A nanobody against a bacterial DUF4286 family protein

The target was a bacterial protein of the DUF4286 family, or possibly one domain of it: MSLYYIISCDAVPGEEENLDEFLSQRAVPFWVSQPGVRAVQVLGTILSDDSKRLIIIEVADLEDLERIQAQREHRHLRRQLLAYAGHATSQIYYTVAFVSAP

The starting design was a nanobody, numbered here sequentially along its chain: EVQLVESGGGLVQPGGSLRLSCTASGMISDLNEMGWYRQAPGNQRELAATITSDGSTEYADSVKGRFTISRDKNTVYLQMNSLKPEDTAVYYCHLIEYDEGGDGRSYWGQGTQVTVSS

The predicted pose of the binder on its target:
Amino acid sequence: MSLYYIISCDAVPGEEENLDEFLSQRAVPFWVSQPGVRAVQVLGTILSDDSKRLIIIEVADLEDLERIQAQREHRHLRRQLLAYAGHATSQIYYTVAFVSAP
Amino acid sequence: EVQLVESGGGLVQPGGSLRLSCTASGMISDLNEMGWYRQAPGNQRELAATITSDGSTEYADSVKGRFTISRDKNTVYLQMNSLKPEDTAVYYCHLIEYDEGGDGRSYWGQGTQVTVSS
Repeated sequence: MSLYYIISCDAVPGEEENLDEFLSQRAVPFWVSQPGVRAVQVLGTILSDDSKRLIIIEVADLEDLERIQAQREHRHLRRQLLAYAGHATSQIYYTVAFVSAP
Repeated sequence: EVQLVESGGGLVQPGGSLRLSCTASGMISDLNEMGWYRQAPGNQRELAATITSDGSTEYADSVKGRFTISRDKNTVYLQMNSLKPEDTAVYYCHLIEYDEGGDGRSYWGQGTQVTVSS
């Protein structure tokens, strides 16, 4: 059963394109390349005037997440994220329910 | 709200030195990182140097050996030696505060101009 590491952030005004470029060119490739990561999604909002992004990282277990977070490159990515976003929060989720539509 | 106050920029000849300083006002978390980014005209803002609250430092390759970052509590310093025209940029102080959960909030200074020219 996967865990979901979800990071929420907002771009500093005027940095929206730089944040999206960073997420697509640096953050996603880093996470998806890591052993134990099953998927990476980056979501934005619709019908709002914010620049909020959710980075959803599906990992096999907590040991994998902790190993990845201990890497020097992960610290570099977190610093760079906060250069384009003024605030970032995160939490680790497990699946309470899941059903696929036919 | 945290404010960053920068100083030390200016005009200097190639080979010269400058020292930048930045003080974070207010209460900041014990786990934090302060540093300097720079932006030349027509370029993206790039990291120059950073130092964590426990003293770990990191430098861009382009400044290694010439720039030294240091800190005293909530004040960070950037000693810039052997300056080159390529170092001409606006230098921005950057602070990241981390809480116990690892969440982060960042702050930027207004920037200070460094110009290296004859």

The nanobody lay across a target helix and the strand that follows it. Binder E33 in CDR1 and E58 in CDR2 formed salt bridges with target R79 on the helix. CDR3 touched helix residues R78 to A83 and ran alongside the strand from H87 to S90. From the binder's framework, Y37 and W108 rested on target A83, and Q44 hydrogen-bonded to target N18.

All structures and binding changes described here were predicted by computation, not observed in experiments. Each variant was made from the best design so far, called the reference, and compared with it.

Variant 1. G104L placed a leucine in CDR3, where the glycine had shared a backbone hydrogen bond with target A88. The mutant was predicted to bind less avidly than the reference and was set aside. Leucine kept that bond and packed against target R78, L82 and A88, but neighbouring binder D103 lost its contacts with target T89 and S90. The added bulk probably disturbed the loop's fit along the strand.

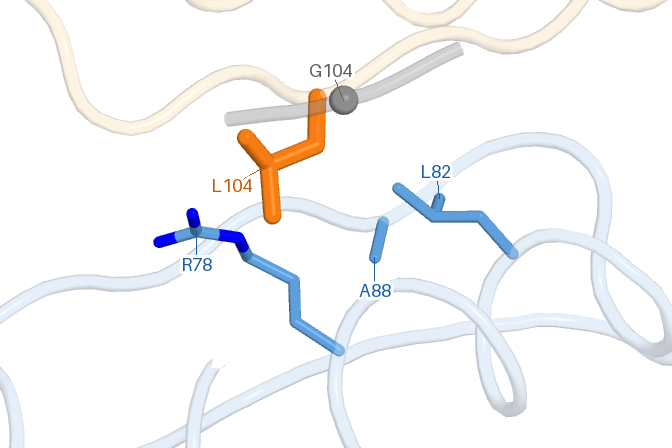
G104L beside target R78, L82 and A88, with the old side chain gray, the new one orange and target residues blue. The close-ups each come from a single predicted structure, whose polar contacts are dashed; only those that persist from model to model count as bonds in the text.

Variant 2. I96V and R105Y were made together in CDR3. The isoleucine had packed on target R79 and L82, and the arginine had lain against target H87 and hydrogen-bonded to it. In the model the binder now engaged the target more readily, and this became the reference. Valine retained only L82, while tyrosine packed on H87. Elsewhere, binder E33 and T52 reached target R75, and binder S56 bonded to target R72. Removing a positive charge may have suited this arginine-rich surface, but neither mutation could be credited separately.

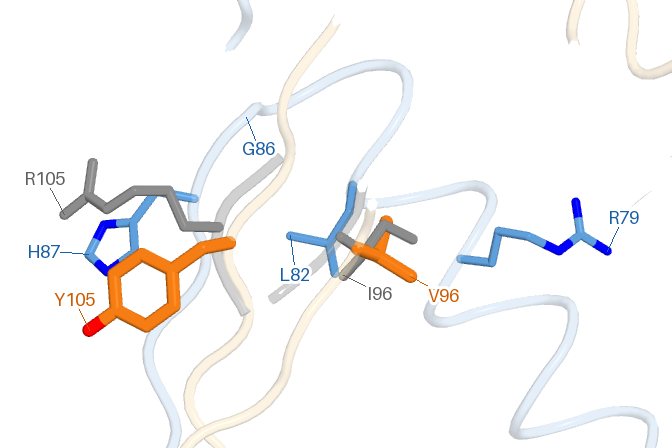
R105Y and I96V with target R79, L82, G86 and H87.

Variant 3. S56Y replaced the CDR2 serine that hydrogen-bonded to target R72. In silico, affinity was on par with the reference, which was retained. The tyrosine only grazed R72, suggesting that the serine's bond contributed little.

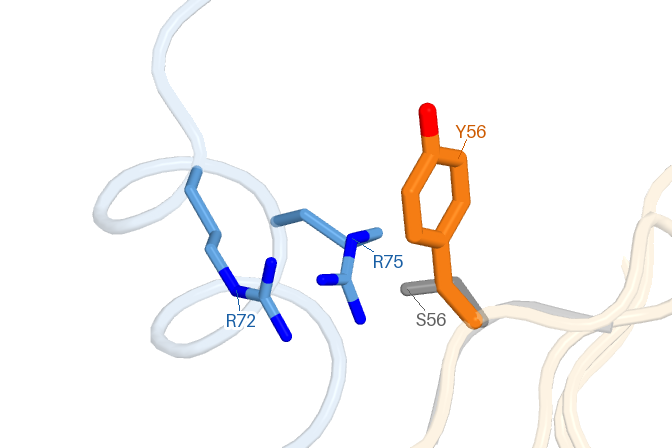
S56Y near target R72 and R75.

Variant 4. E58I removed a CDR2 glutamate that had formed a salt bridge with target R79 and both packed on and hydrogen-bonded to target H76. The computed verdict was neutral, and the mutation was not kept. Isoleucine preserved only the packing on H76, and binder E33 lost its bridge to target R75. Charge at position 58 appeared dispensable.

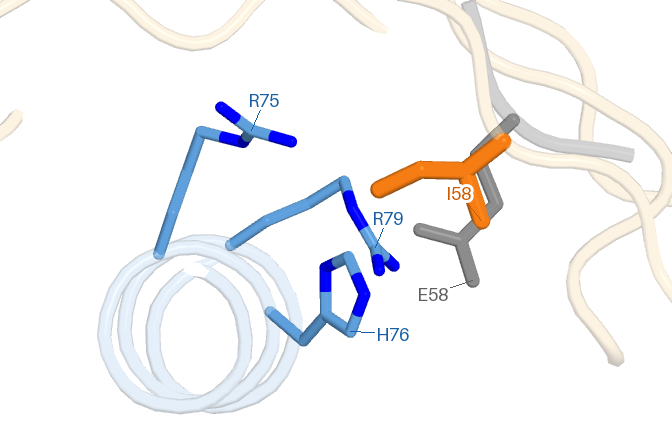
E58I with target R75, H76 and R79.

Variant 5. E33Y exchanged the CDR1 glutamate that bridged target R75 and R79 and packed on the latter. This binder was expected to hold the target far less avidly, so the reference stood. Tyrosine still lay against R79 but could form no salt bridges, and binder T52, S56 and T57 lost their contacts with target R75 and R72. The carboxylate probably anchored this side of the interface by pairing with the helix's arginines.

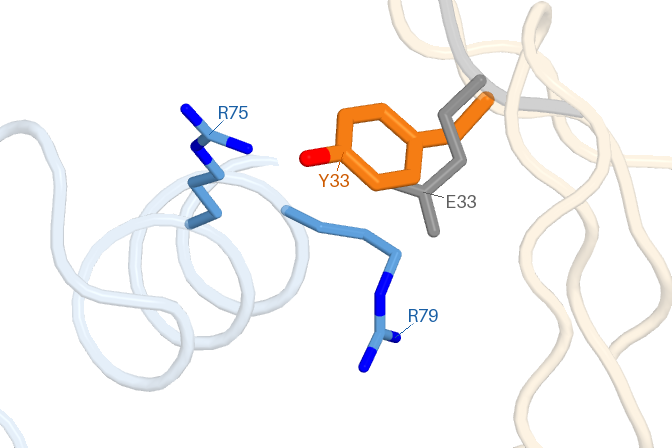
E33Y facing target R75 and R79.

Variant 6. Y105P substituted proline for the CDR3 tyrosine resting on target H87. The modelled binder now associated far less readily and was discarded. No reliable pose emerged, so its contacts could not be read. Proline restricts the backbone and lacks an amide hydrogen, which may have upset a segment whose flanking residues bonded to the target's main chain.

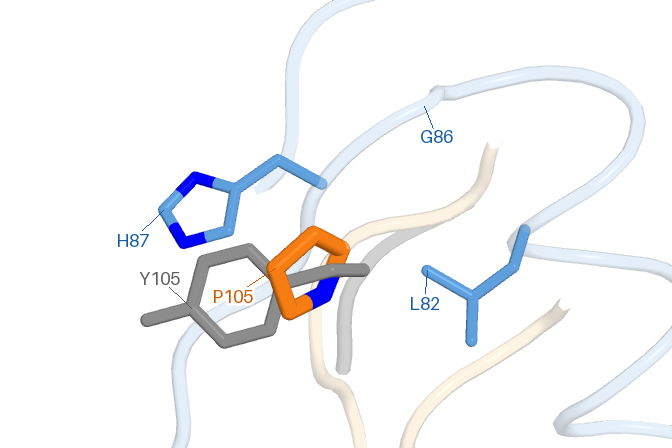
Y105P, laid onto the earlier design's pose, with target L82, G86 and H87.

Variant 7. S106I changed a CDR3 serine that had hydrogen-bonded to the backbone of target L82, packed on L82 and G86, and shared a main-chain bond with G86. Predicted affinity improved greatly, and the variant became the reference. Isoleucine gave up the bond to L82, kept the one to G86, and packed on L82, A83 and G86. Covering this nonpolar patch at the end of the helix evidently outweighed the lost bond and some packing lost by binder T50, H94 and V96.

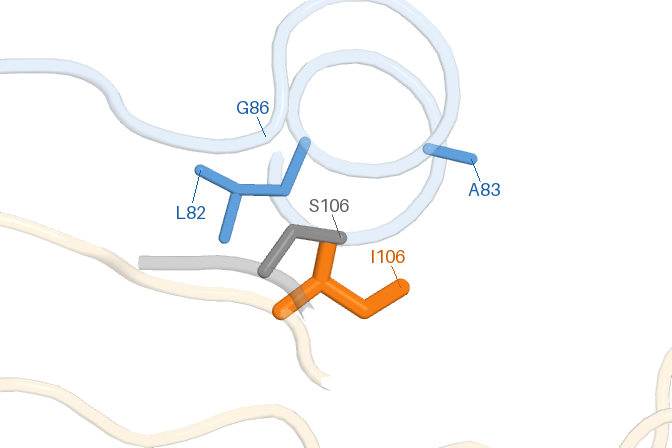
S106I with target L82, A83 and G86.

Variant 8. Y98T shortened a CDR3 residue whose ring had packed on target R78 and L82. The change was computed to be neutral for binding and was not adopted. Threonine hydrogen-bonded to R78 instead, which in this setting may have made up for the missing ring.

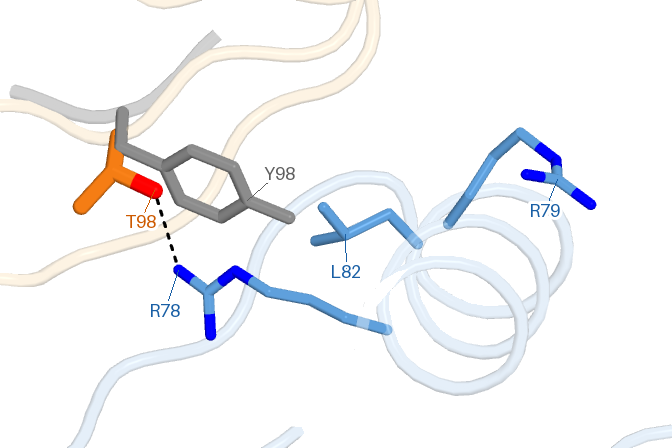
Y98T with target R78, R79 and L82.

Variant 9. E58Y returned to the CDR2 glutamate, which in the current reference bridged target R72 and still contacted H76. The mutant was predicted to bind about as avidly as the reference, which stayed in place. Tyrosine simply packed on H76, as isoleucine had. Both results suggested that the contact with H76 could be nonpolar and that the salt bridge was optional.

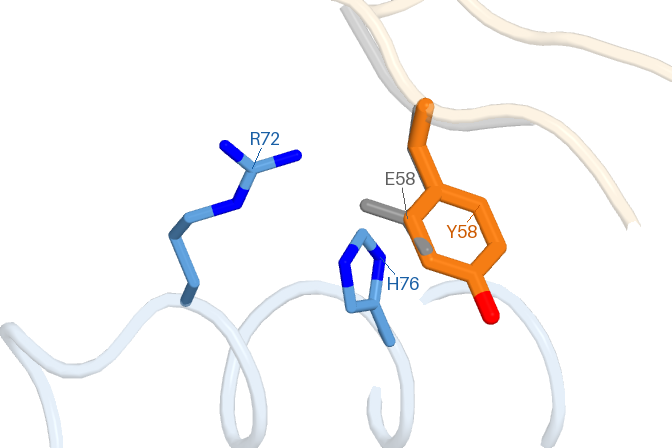
Y58 replacing E58 near target R72 and H76.

Variant 10. Y105N put a small amide in place of the CDR3 ring lying on target H87. In the model the binder engaged the target much as before, and tyrosine was kept. Asparagine hydrogen-bonded to H87, as did the backbone of binder G104. The histidine seemed to accept either packing or a polar partner, so the trouble with proline probably lay in its backbone.

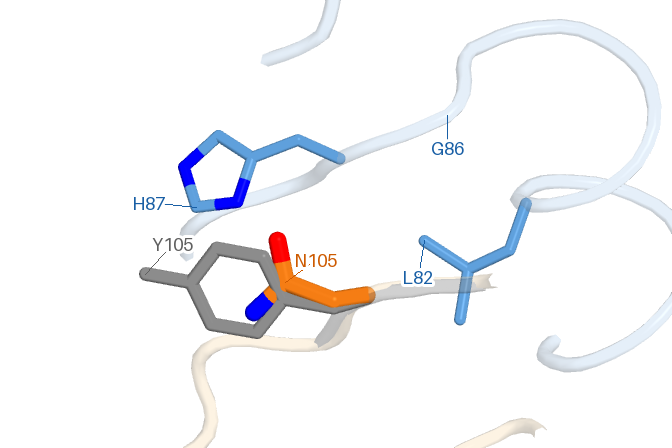
Y105N with target L82, G86 and H87.

Variant 11. G102D and I106N were combined in CDR3. The glycine had only brushed target R78 and S90, whereas the isoleucine had covered L82, A83 and G86. Computed affinity declined sharply, and the pair was dropped. The model offered no dependable pose. A polar amide would be a poor match for the patch under position 106, but this variant alone could not apportion the loss.

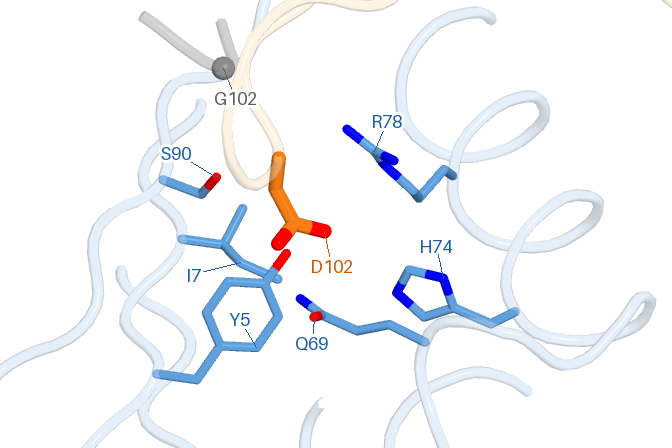
G102D, laid onto the earlier design's pose, with target Y5, I7, Q69, H74, R78 and S90.

Variant 12. H94Q and G104Q altered a CDR3 histidine that scarcely reached target R79 and the glycine backbone-bonded to target A88. The pair was predicted to be strongly destabilizing for binding and was not kept. Binder Q94 bonded to the backbone of target L82, and Q104 kept the bond to A88 and packed there. However, the pose shifted, breaking the bridge from binder E33 to target R75 and the bond from binder Y37 to target Q80. Crowding at 104 would agree with the leucine result, although H94Q may have contributed.

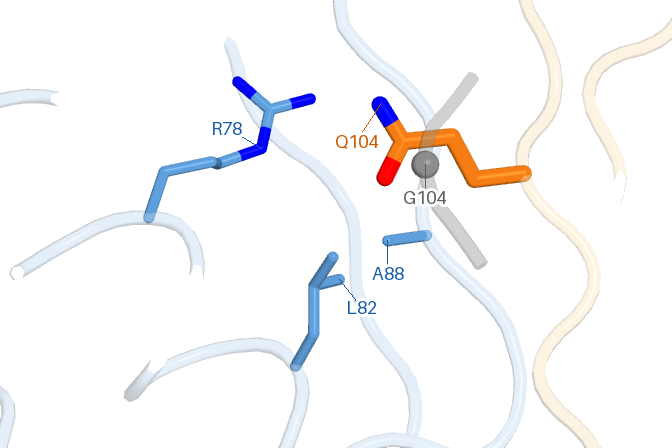
G104Q with target R78, L82 and A88.

Variant 13. G102D was made alone, at the CDR3 glycine that lay loosely by target R78 and S90. This binder was expected to bind more avidly and became the reference. The aspartate hydrogen-bonded to target Y5, Q69 and H74 and packed on Y5, I7 and R78, while its backbone bonded to Y5 and S90. The backbones of binder D99, G101 and D103 also gained bonds to R78. The carboxylate apparently filled a pocket lined with hydrogen-bond donors and settled the loop around that arginine. The result also pointed to I106N as the liability in variant 11.

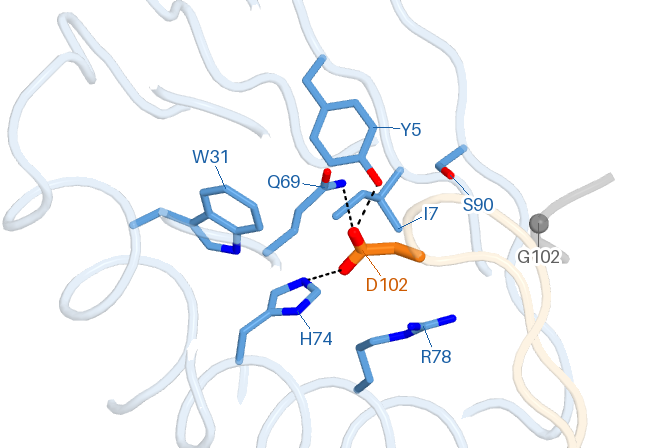
G102D, with the old binder laid onto the new pose, among target Y5, I7, W31, Q69, H74, R78 and S90.

Variant 14. Y98Q replaced the CDR3 tyrosine, which now packed on target R75 and R78. The modelled binder attached less readily, and the reference was unchanged. Glutamine packed only on R75. Binder G101 lost its bond to target R78, and binder D102 its bonds to target Y5. Since threonine had been tolerated earlier, the ring may have become important only once the loop was seated around D102.

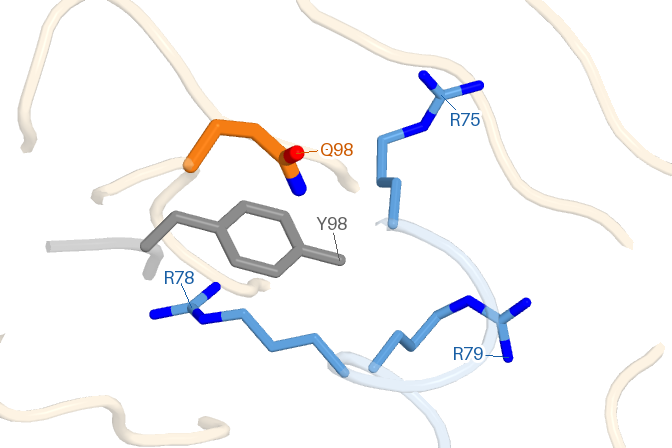
Y98Q with target R75, R78 and R79.

Variant 15. Y98V put a short, branched side chain at the same site against target R75 and R78. In silico, affinity fell far below that of the reference, and tyrosine stayed. Valine reached only R78. Backbone bonds from binder D99 and G101 to target R78, and from binder D102 to target Y5, disappeared. Again, a residue that did not span both arginines seemed to support the loop poorly.

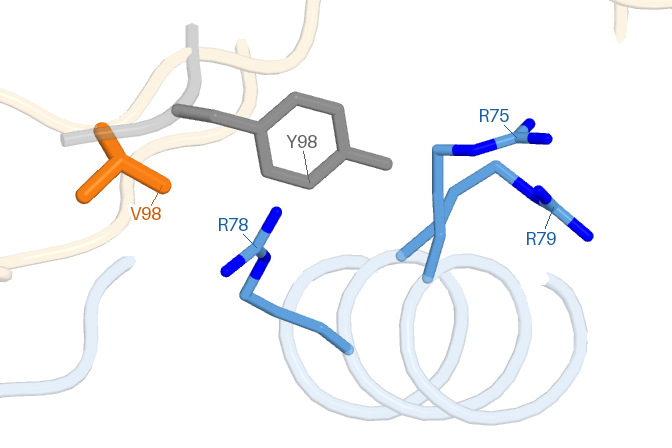
Y98V with target R75, R78 and R79.

Variant 16. T52E and Y98F changed the CDR2 threonine that packed on target R75 and removed the hydroxyl from the tyrosine against R75 and R78. The computed verdict was strongly destabilizing, and neither was carried forward. The new glutamate bridged target R72 and R75, but binder E33 lost its own bridge to R75. Phenylalanine packed on R78 and L82, leaving R75. Competition between the glutamates, the altered ring position, or both could have been responsible.

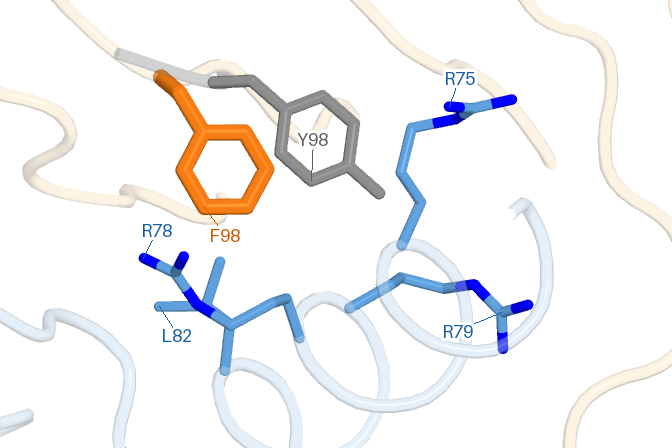
Y98F with target R75, R78, R79 and L82.

Variant 17. D102W exchanged the CDR3 aspartate that hydrogen-bonded to target Y5, Q69 and H74. The mutant was predicted to bind far less avidly and was set aside. Tryptophan kept the backbone bonds and a bond to H74, and its packing extended to target W31, L77 and L81, but the side-chain bonds to Y5 and Q69 were gone. The pocket appeared to favor a compact polar group over broader hydrophobic contact.

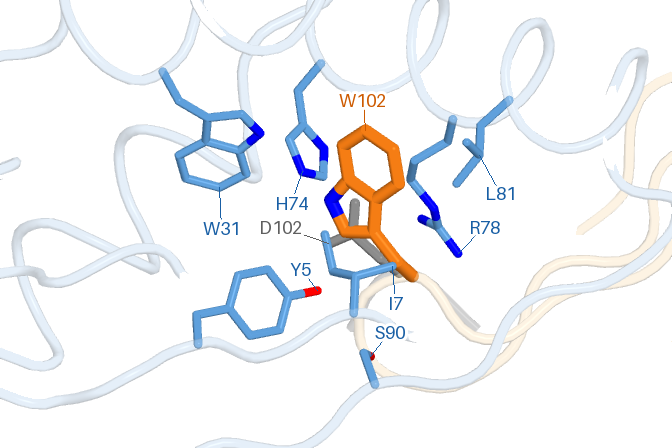
D102W among target Y5, I7, W31, H74, R78, L81 and S90.

Variant 18. T57Q lengthened a CDR2 residue whose backbone hydrogen-bonded to target R72. The modelled binder engaged the target about as before, so the reference remained. Glutamine made the same main-chain bond, which probably explained why the side chain mattered little.

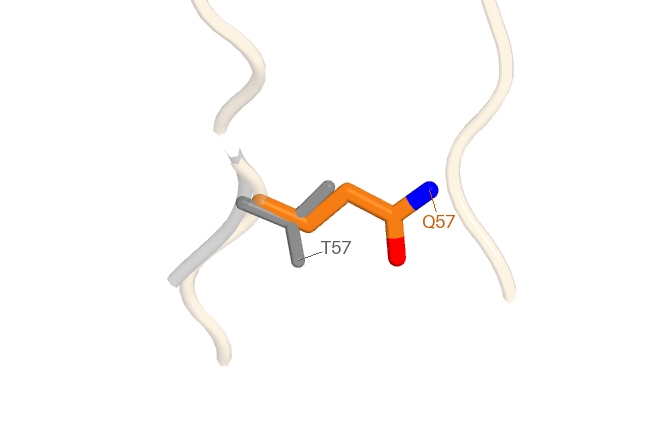
T57Q, with no target residue close enough to be drawn.

Variant 19. D99W replaced a CDR3 aspartate that bonded to target R78 through its backbone. Predicted affinity was on par with the reference, and the mutation was not adopted. Tryptophan preserved that bond and added no contact of its own, suggesting that neither charge nor size was important here.

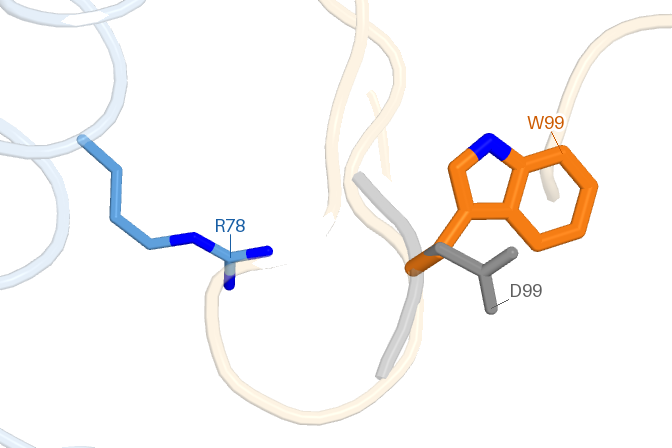
D99W beside target R78.

The best design overall was variant 13, which carried I96V, G102D, R105Y and S106I. It was predicted to bind far better than the starting design, with a confidently modelled interface.

Its sequence was: EVQLVESGGGLVQPGGSLRLSCTASGMISDLNEMGWYRQAPGNQRELAATITSDGSTEYADSVKGRFTISRDKNTVYLQMNSLKPEDTAVYYCHLVEYDEGDDGYIYWGQGTQVTVSS

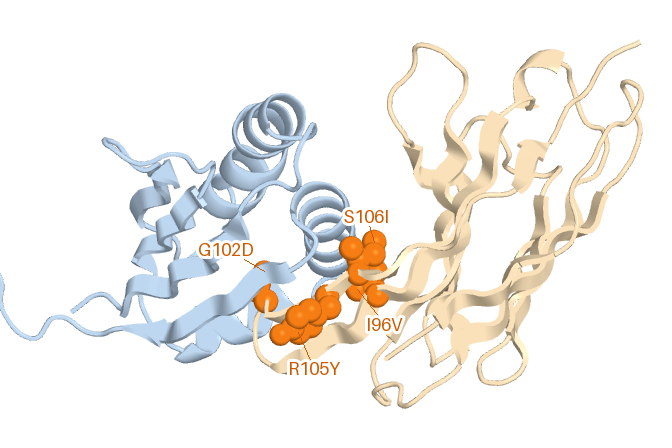
The whole final complex, with the target pale blue, the binder pale orange and the side chains that differ from the start shown as orange spheres.

For this target, the predictions favored a binder that matched each part of the surface in kind. Glutamate at binder position 33 paired with target R75 and R79 on the basic helix. A hydrophobic residue at 106, here isoleucine, covered target L82, A83 and G86. Aspartate at 102 supplied a small hydrogen-bond acceptor for the pocket formed by target Y5, Q69 and H74. With that aspartate present, tyrosine was the preferred residue at 98, lying against target R75 and R78. Glycine at 104 let CDR3 run close to the target strand, while binder positions 56, 57, 58 and 99 tolerated the replacements tried, and 105 accepted either tyrosine or asparagine.

The predictions argued against losing the charge at 33, adding bulk at 104, and placing tryptophan at 102 or proline at 105. Smaller residues at 98 were disfavored once D102 was in place, as, by inference, was a polar residue at 106. Extra salt bridges or packing offered no predicted benefit when they came at the expense of the bonds that held the loops in position.